# Fitting an antibody to the PUA domain of an archaeal transglycosylase

A surface that mixes exposed aromatic rings with charged side chains poses a double problem: a binder must cover the rings while leaving nearby polar groups with water or suitable partners. The site studied here is such a surface, on the PUA domain of tRNA-guanine(15) transglycosylase from Picrophilus torridus. The complexes described are computer models, and every binding outcome is a prediction drawn from them, not a measurement.

Target sequence: GLRVVVDDESGRFNANGYNVFFKFIKSFDTGIIPGNETLVVSEDDDLYAVGKAAVSGIEMYYYKSGVAVKVHEGVN

Starting antibody Fv: VH: EVQLVESGGGLVQPGGSLRLSCATSGYTDDDYYIHWVRQAPGKGLEWVASIRVESGKTNYNQRFKGRFTISLDKSKRTAYLQMNSLRAEDTAVYYCASNEYDYFDYWGQGTLVTVSS VL: DIQMTQSPSSLSASVGDRVTITCRASQSLSSSMAYLMHWYQQKPGKAPKVLISYVSRLQSGVPSRFSGSGSGTDFTLTISSLQPEDFATYYCQHYDLGPATFGQGTKVEIK

Antibody residues carry H: for the heavy chain or L: for the light chain, and are numbered sequentially along each. Residues without a prefix belong to the target.

Initially, the light chain covers Phe13, Tyr18, Phe21 and Phe24, while the heavy chain reaches Asn19, Val67 and Lys70. Each trial modifies the current lead, the best design so far, and its replacements are kept only if it improves on that lead.

## Trial 1

The replacement is threonine in place of L:Tyr35, a CDR-L1 residue that rests against Phe21, Lys23 and Phe24 and hydrogen-bonds to the Gly66 backbone.

The variant comes out far behind in the prediction, with no reliable binding arrangement. Threonine is probably too short to cover the surface that tyrosine spans.

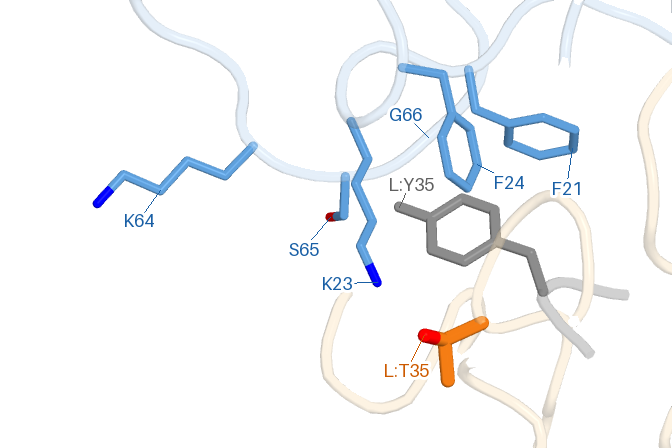
Threonine in place of L:Tyr35 near Phe21, Lys23, Phe24 and Gly66, with the old side chain gray, the new one orange and target residues blue. The close-ups each come from a single predicted structure, whose polar contacts are dashed; some don't hold up in repeat predictions, and the text doesn't count them.

## Trial 2

Valine in place of L:Tyr35 is paired with lysine in place of L:Leu36. The tyrosine covers Phe21, Lys23 and Phe24, and the leucine sits against Phe13, Tyr18 and Phe21.

The pair is predicted to be strongly deleterious, and the model cannot place the antibody with confidence. Valine's short reach, a charge among aromatic rings, or both could be responsible.

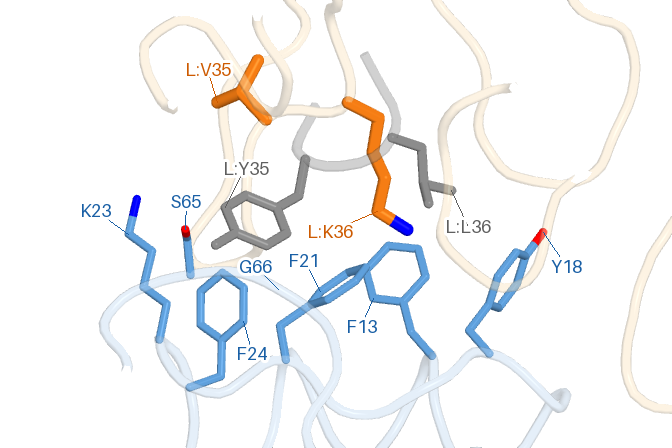
Valine in place of L:Tyr35 and lysine in place of L:Leu36, with Phe13, Tyr18, Phe21 and Phe24.

## Trial 3

This trial combines phenylalanine in place of H:Tyr101, which lies against Val67 and Lys70 from CDR-H3, with methionine in place of L:Tyr35, the neighbor of Phe21, Lys23, Phe24 and Gly66.

The combination comes out ahead in the prediction and becomes the current lead. H:Phe101 keeps its partners and adds Ala54. L:Met35 retains Phe21 and Phe24 but gives up Lys23 and the Gly66 hydrogen bond. A long, flexible, nonpolar side chain apparently suffices here, although neither replacement can be credited alone.

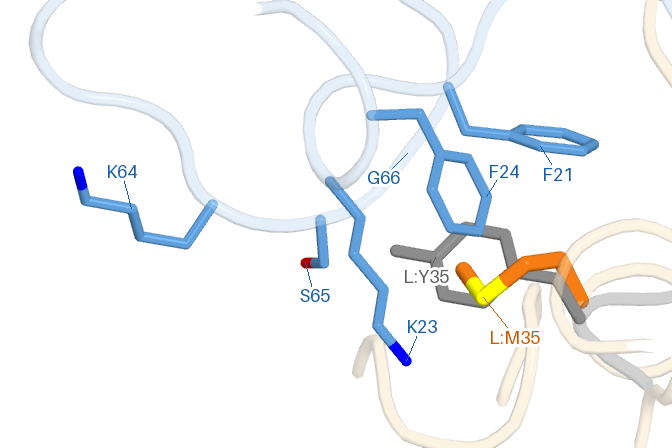
Methionine in place of L:Tyr35, with Phe21, Lys23, Phe24 and Gly66.

## Trial 4

Glycine goes in place of L:Ser32, which touches Phe13, and tyrosine in place of L:Leu97, a CDR-L3 residue touching Tyr18.

In the prediction this variant falls far behind, and its position on the target is uncertain. Glycine might loosen CDR-L1, or the larger ring might crowd Tyr18.

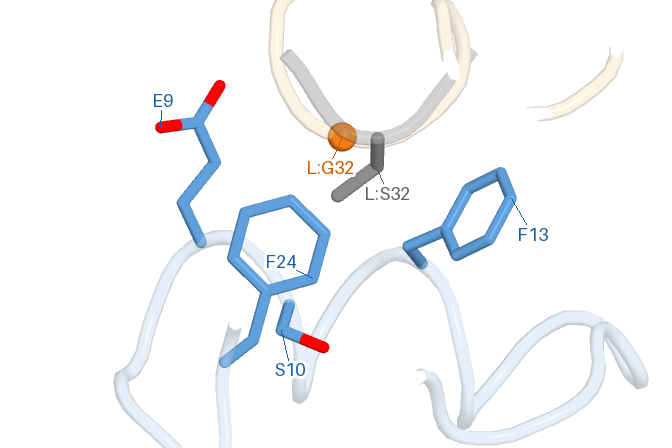
Glycine in place of L:Ser32 near Glu9, Ser10, Phe13 and Phe24, with the two designs superimposed.

## Trial 5

The replacements are glutamine in place of H:Glu54, a CDR-H2 residue without lasting target contact, and serine in place of L:Met35, which covers Phe21 and Phe24.

Together they are predicted to be deleterious. H:Gln54 also stays clear of the target, while L:Ser35 keeps Phe21 but loses Phe24. Reduced aromatic coverage is the likelier cause, though it is not isolated.

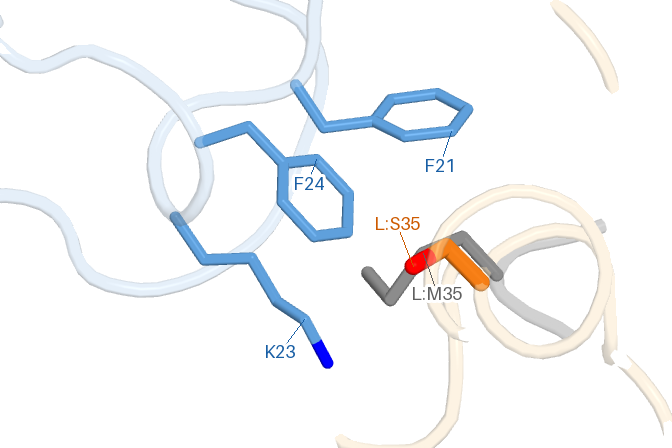
Serine in place of L:Met35, with Phe21, Lys23 and Phe24.

## Trial 6

Valine is tried in place of L:Met37, a CDR-L1 residue that makes no persistent contact with the target.

The prediction puts this variant ahead, so L:Val37 joins the current lead. Valine makes no steady contact either, leaving the gain unexplained by the interface. It may help position the adjoining residues that do touch.

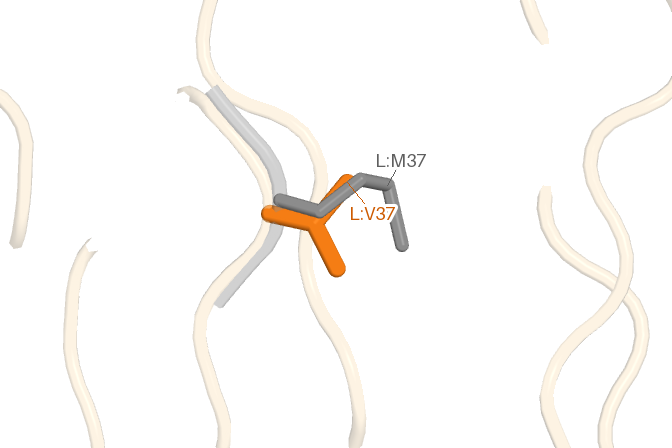
Valine in place of L:Met37, with no target residue near enough to be drawn.

## Trial 7

Phenylalanine in place of L:Tyr54 removes a hydroxyl from a CDR-L2 ring that lies against Phe21, Gly66 and Val67.

The replacement is predicted to be strongly deleterious in this background, and no dependable complex emerges. The tyrosine shows no hydrogen bond to the target, so its contacts do not explain the drop.

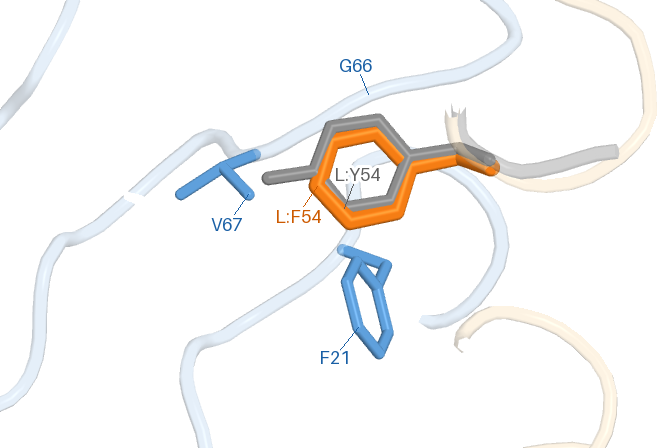
Phenylalanine in place of L:Tyr54, with Phe21, Gly66 and Val67.

## Trial 8

Proline in place of L:Ser31, which touches Phe24 in the current lead, accompanies arginine in place of L:Pro99, a CDR-L3 residue with no regular target partner.

The pair is predicted to be beneficial, and both are carried forward. L:Pro31 contacts Glu9 as well as Phe24, and L:Ser32 gains a hydrogen bond to Glu9. L:Arg99 has no steady contact. Proline may hold CDR-L1 in a shape that suits Glu9, but arginine could contribute indirectly.

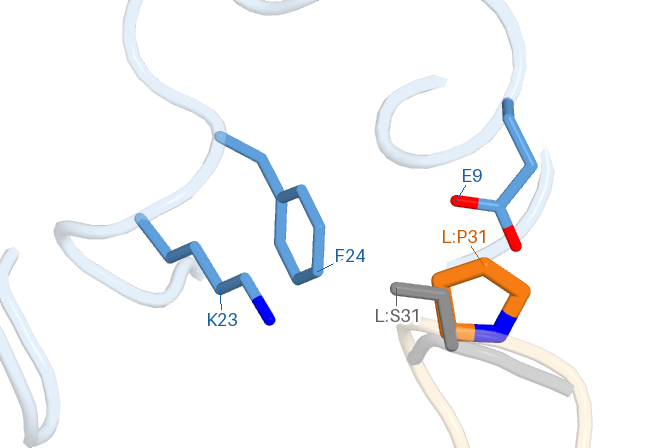
Proline in place of L:Ser31, with Glu9, Lys23 and Phe24.

## Trial 9

Here proline stands in place of H:Asp102, the CDR-H3 residue that hydrogen-bonds to Asn19.

This design comes out far behind in the prediction. The antibody docks differently, with proline against Val50. Proline both lacks a polar side chain and restricts the backbone, and either might dislodge the loop.

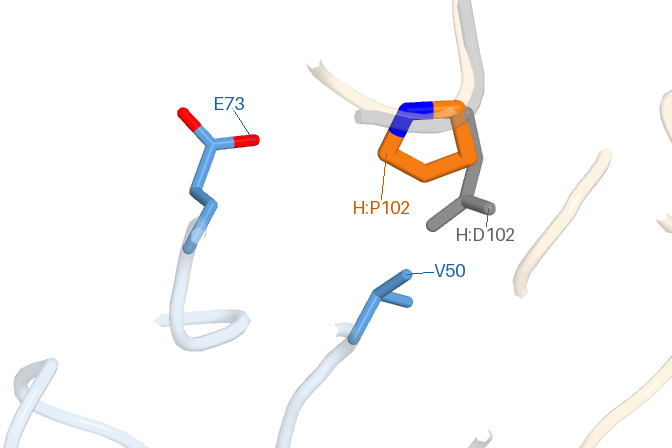
Proline in place of H:Asp102 near Val50 and Glu73, with the two designs superimposed.

## Trial 10

The replacement is alanine in place of H:Asp102, the partner of Asn19.

A large setback is predicted. The binding arrangement shifts, and alanine only grazes Val50. Because alanine imposes little backbone restriction, the missing carboxylate becomes the more plausible explanation.

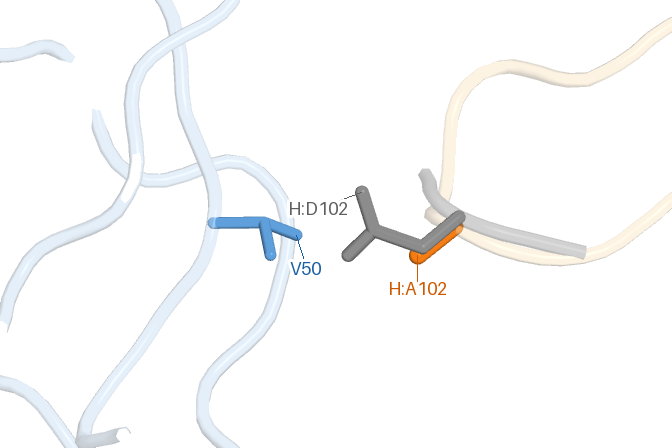
Alanine in place of H:Asp102 near Val50, with the two designs superimposed.

## Trial 11

Isoleucine in place of H:Asp102, which bonds to Asn19, comes with glycine in place of L:Ser56, a CDR-L2 residue that brushes Ser65.

The prediction leaves this variant far behind. The antibody again settles elsewhere, with isoleucine on Val50 and glycine out of steady contact. Glycine's share is unknown, but nonpolar residues of differing shapes all accompany a shift, suggesting that the Asn19 hydrogen bond helps orient the antibody.

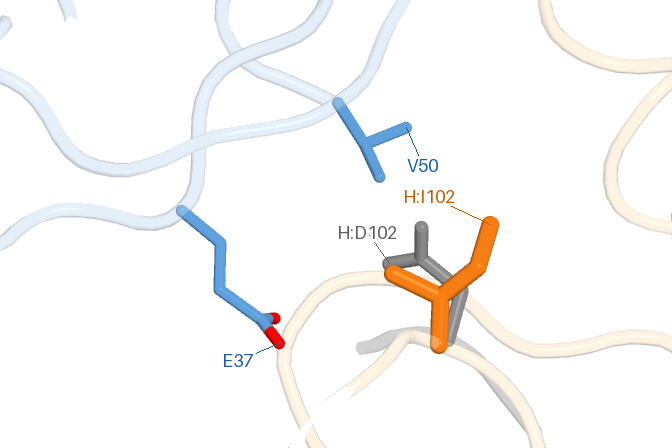
Isoleucine in place of H:Asp102 near Glu37 and Val50, with the two designs superimposed.

## Trial 12

Phenylalanine is tried in place of L:Tyr54, the ring against Phe21, Gly66 and Val67, in a lead that now carries L:Pro31 and L:Arg99.

The replacement is predicted to be beneficial and enters the current lead. Phenylalanine keeps the same partners, so contacts do not explain the reversal from trial 7. The intervening replacements may steady the complex enough for a less polar ring to help, or the prediction may simply be sensitive here. An outcome in one background need not transfer to another.

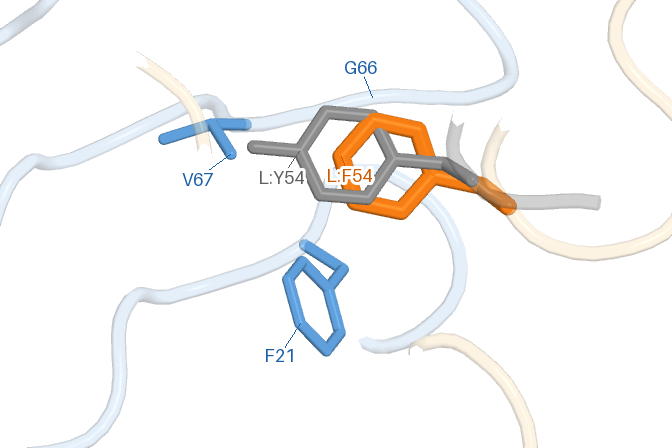
Phenylalanine in place of L:Tyr54, with Phe21, Gly66 and Val67.

## Trial 13

Tyrosine in place of H:Asp31 is combined with threonine in place of L:Met35. The aspartate, in CDR-H1, holds Lys70 through a salt bridge and a backbone hydrogen bond, while the methionine covers Phe21 and Phe24.

The variant comes out behind in the prediction. H:Tyr31 leans on Lys70 and His72, and L:Thr35 scarcely reaches Phe21. H:Asp29 gains salt bridges to Lys52 and Lys70, and H:Arg52 bonds to the His72 backbone. Meanwhile H:Glu100 loses its backbone hydrogen bond to Lys70, and L:Ser30 and L:Pro31 lose Glu9. The new polar contacts apparently cannot offset the combined losses.

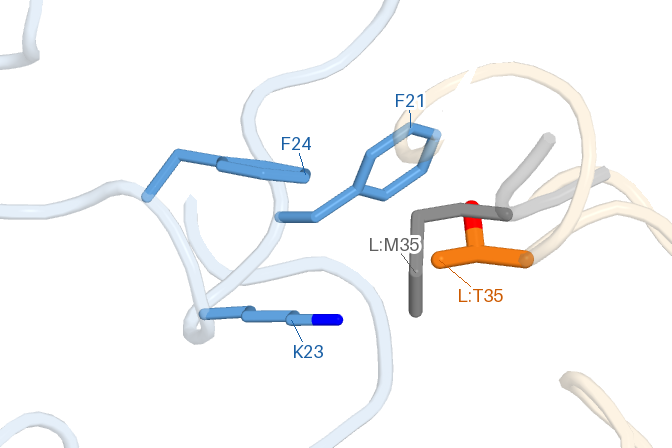
Threonine in place of L:Met35, with Phe21, Lys23 and Phe24.

## Trial 14

The replacement is glycine in place of L:Pro31, which rests on Glu9 and Phe24.

It is predicted to be deleterious. Glycine only skims Glu9, Phe13 and Phe24, and both L:Ser30 and L:Ser32 lose their hydrogen bonds to Glu9. Added contacts from H:Asp31 to Lys70 and L:Ser32 to Phe21 do not compensate. This supports the inference that proline's rigidity organizes the neighboring serines.

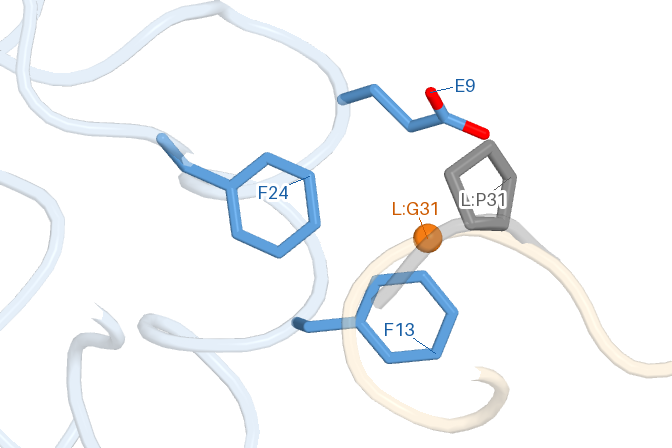
Glycine in place of L:Pro31, with Glu9, Phe13 and Phe24.

## Trial 15

Methionine goes in place of L:Leu36, which nestles against Phe13, Tyr18 and Phe21.

The prediction places it far behind. Methionine touches the same rings, so the contacts alone offer no explanation. Branched leucine may fill this space more snugly, with less flexibility to surrender.

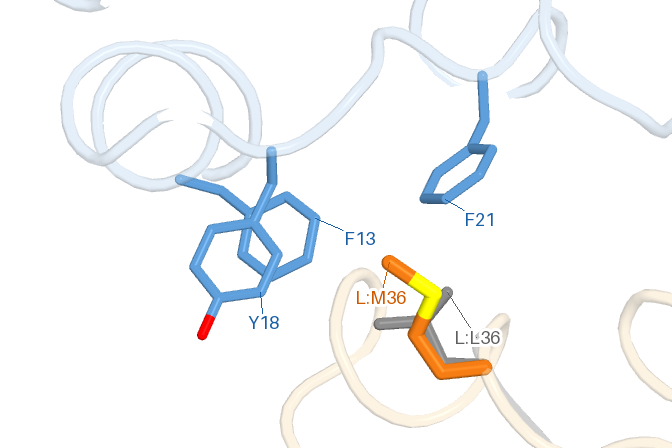
Methionine in place of L:Leu36, with Phe13, Tyr18 and Phe21.

## Trial 16

Isoleucine is tried in place of H:Asp31, which forms a salt bridge and a backbone hydrogen bond with Lys70.

This is predicted to be strongly deleterious. Isoleucine keeps no steady target contact, and L:Leu36 loses Phe13, although H:Phe101 picks up Ala54. The charge pair probably helps seat the whole interface; in trial 13, H:Asp29 may have partly substituted for it.

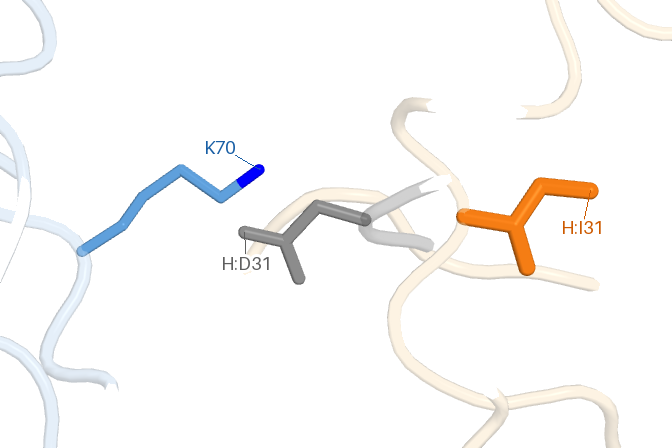
Isoleucine in place of H:Asp31, with Lys70.

## The resulting design

The best design is the lead from trial 12, which comes out far ahead of the start in the prediction and has a confidently modeled interface. It carries H:Phe101, L:Pro31, L:Met35, L:Val37, L:Phe54 and L:Arg99.

Final sequence: VH: EVQLVESGGGLVQPGGSLRLSCATSGYTDDDYYIHWVRQAPGKGLEWVASIRVESGKTNYNQRFKGRFTISLDKSKRTAYLQMNSLRAEDTAVYYCASNEFDYFDYWGQGTLVTVSS VL: DIQMTQSPSSLSASVGDRVTITCRASQSLSPSMAMLVHWYQQKPGKAPKVLISFVSRLQSGVPSRFSGSGSGTDFTLTISSLQPEDFATYYCQHYDLGRATFGQGTKVEIK

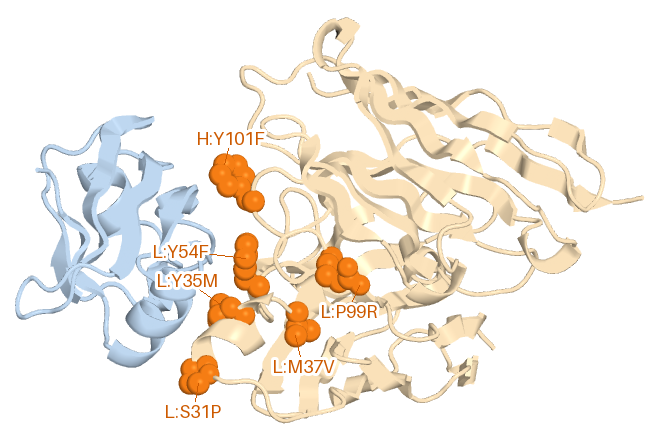
The whole final complex, with the target pale blue, the binder pale orange and side chains that differ from the start as orange spheres.

## What this target wants from a binder

Over the aromatic patch, the predictions favor well-fitted nonpolar side chains: leucine at L:36 against Phe13, Tyr18 and Phe21, and a long residue such as methionine at L:35 across Phe21 and Phe24. L:Met33 and L:Leu97 complete the cover. Rings at H:101 and L:54 meet Val67, with phenylalanine favored at L:54 only in the later background.

Around this patch, they favor specific polar partners: H:Asp31 for Lys70, supported by H:Glu100; H:Asp102 for Asn19; and L:Ser30 and L:Ser32 for Glu9, with a rigid proline between them. Valine is preferred to methionine at L:37, despite making no steady contact.

The predictions argue against short side chains at L:35, glycine at L:31, nonpolar substitutes for H:Asp31 or H:Asp102, and even a conservative exchange of L:Leu36 for methionine.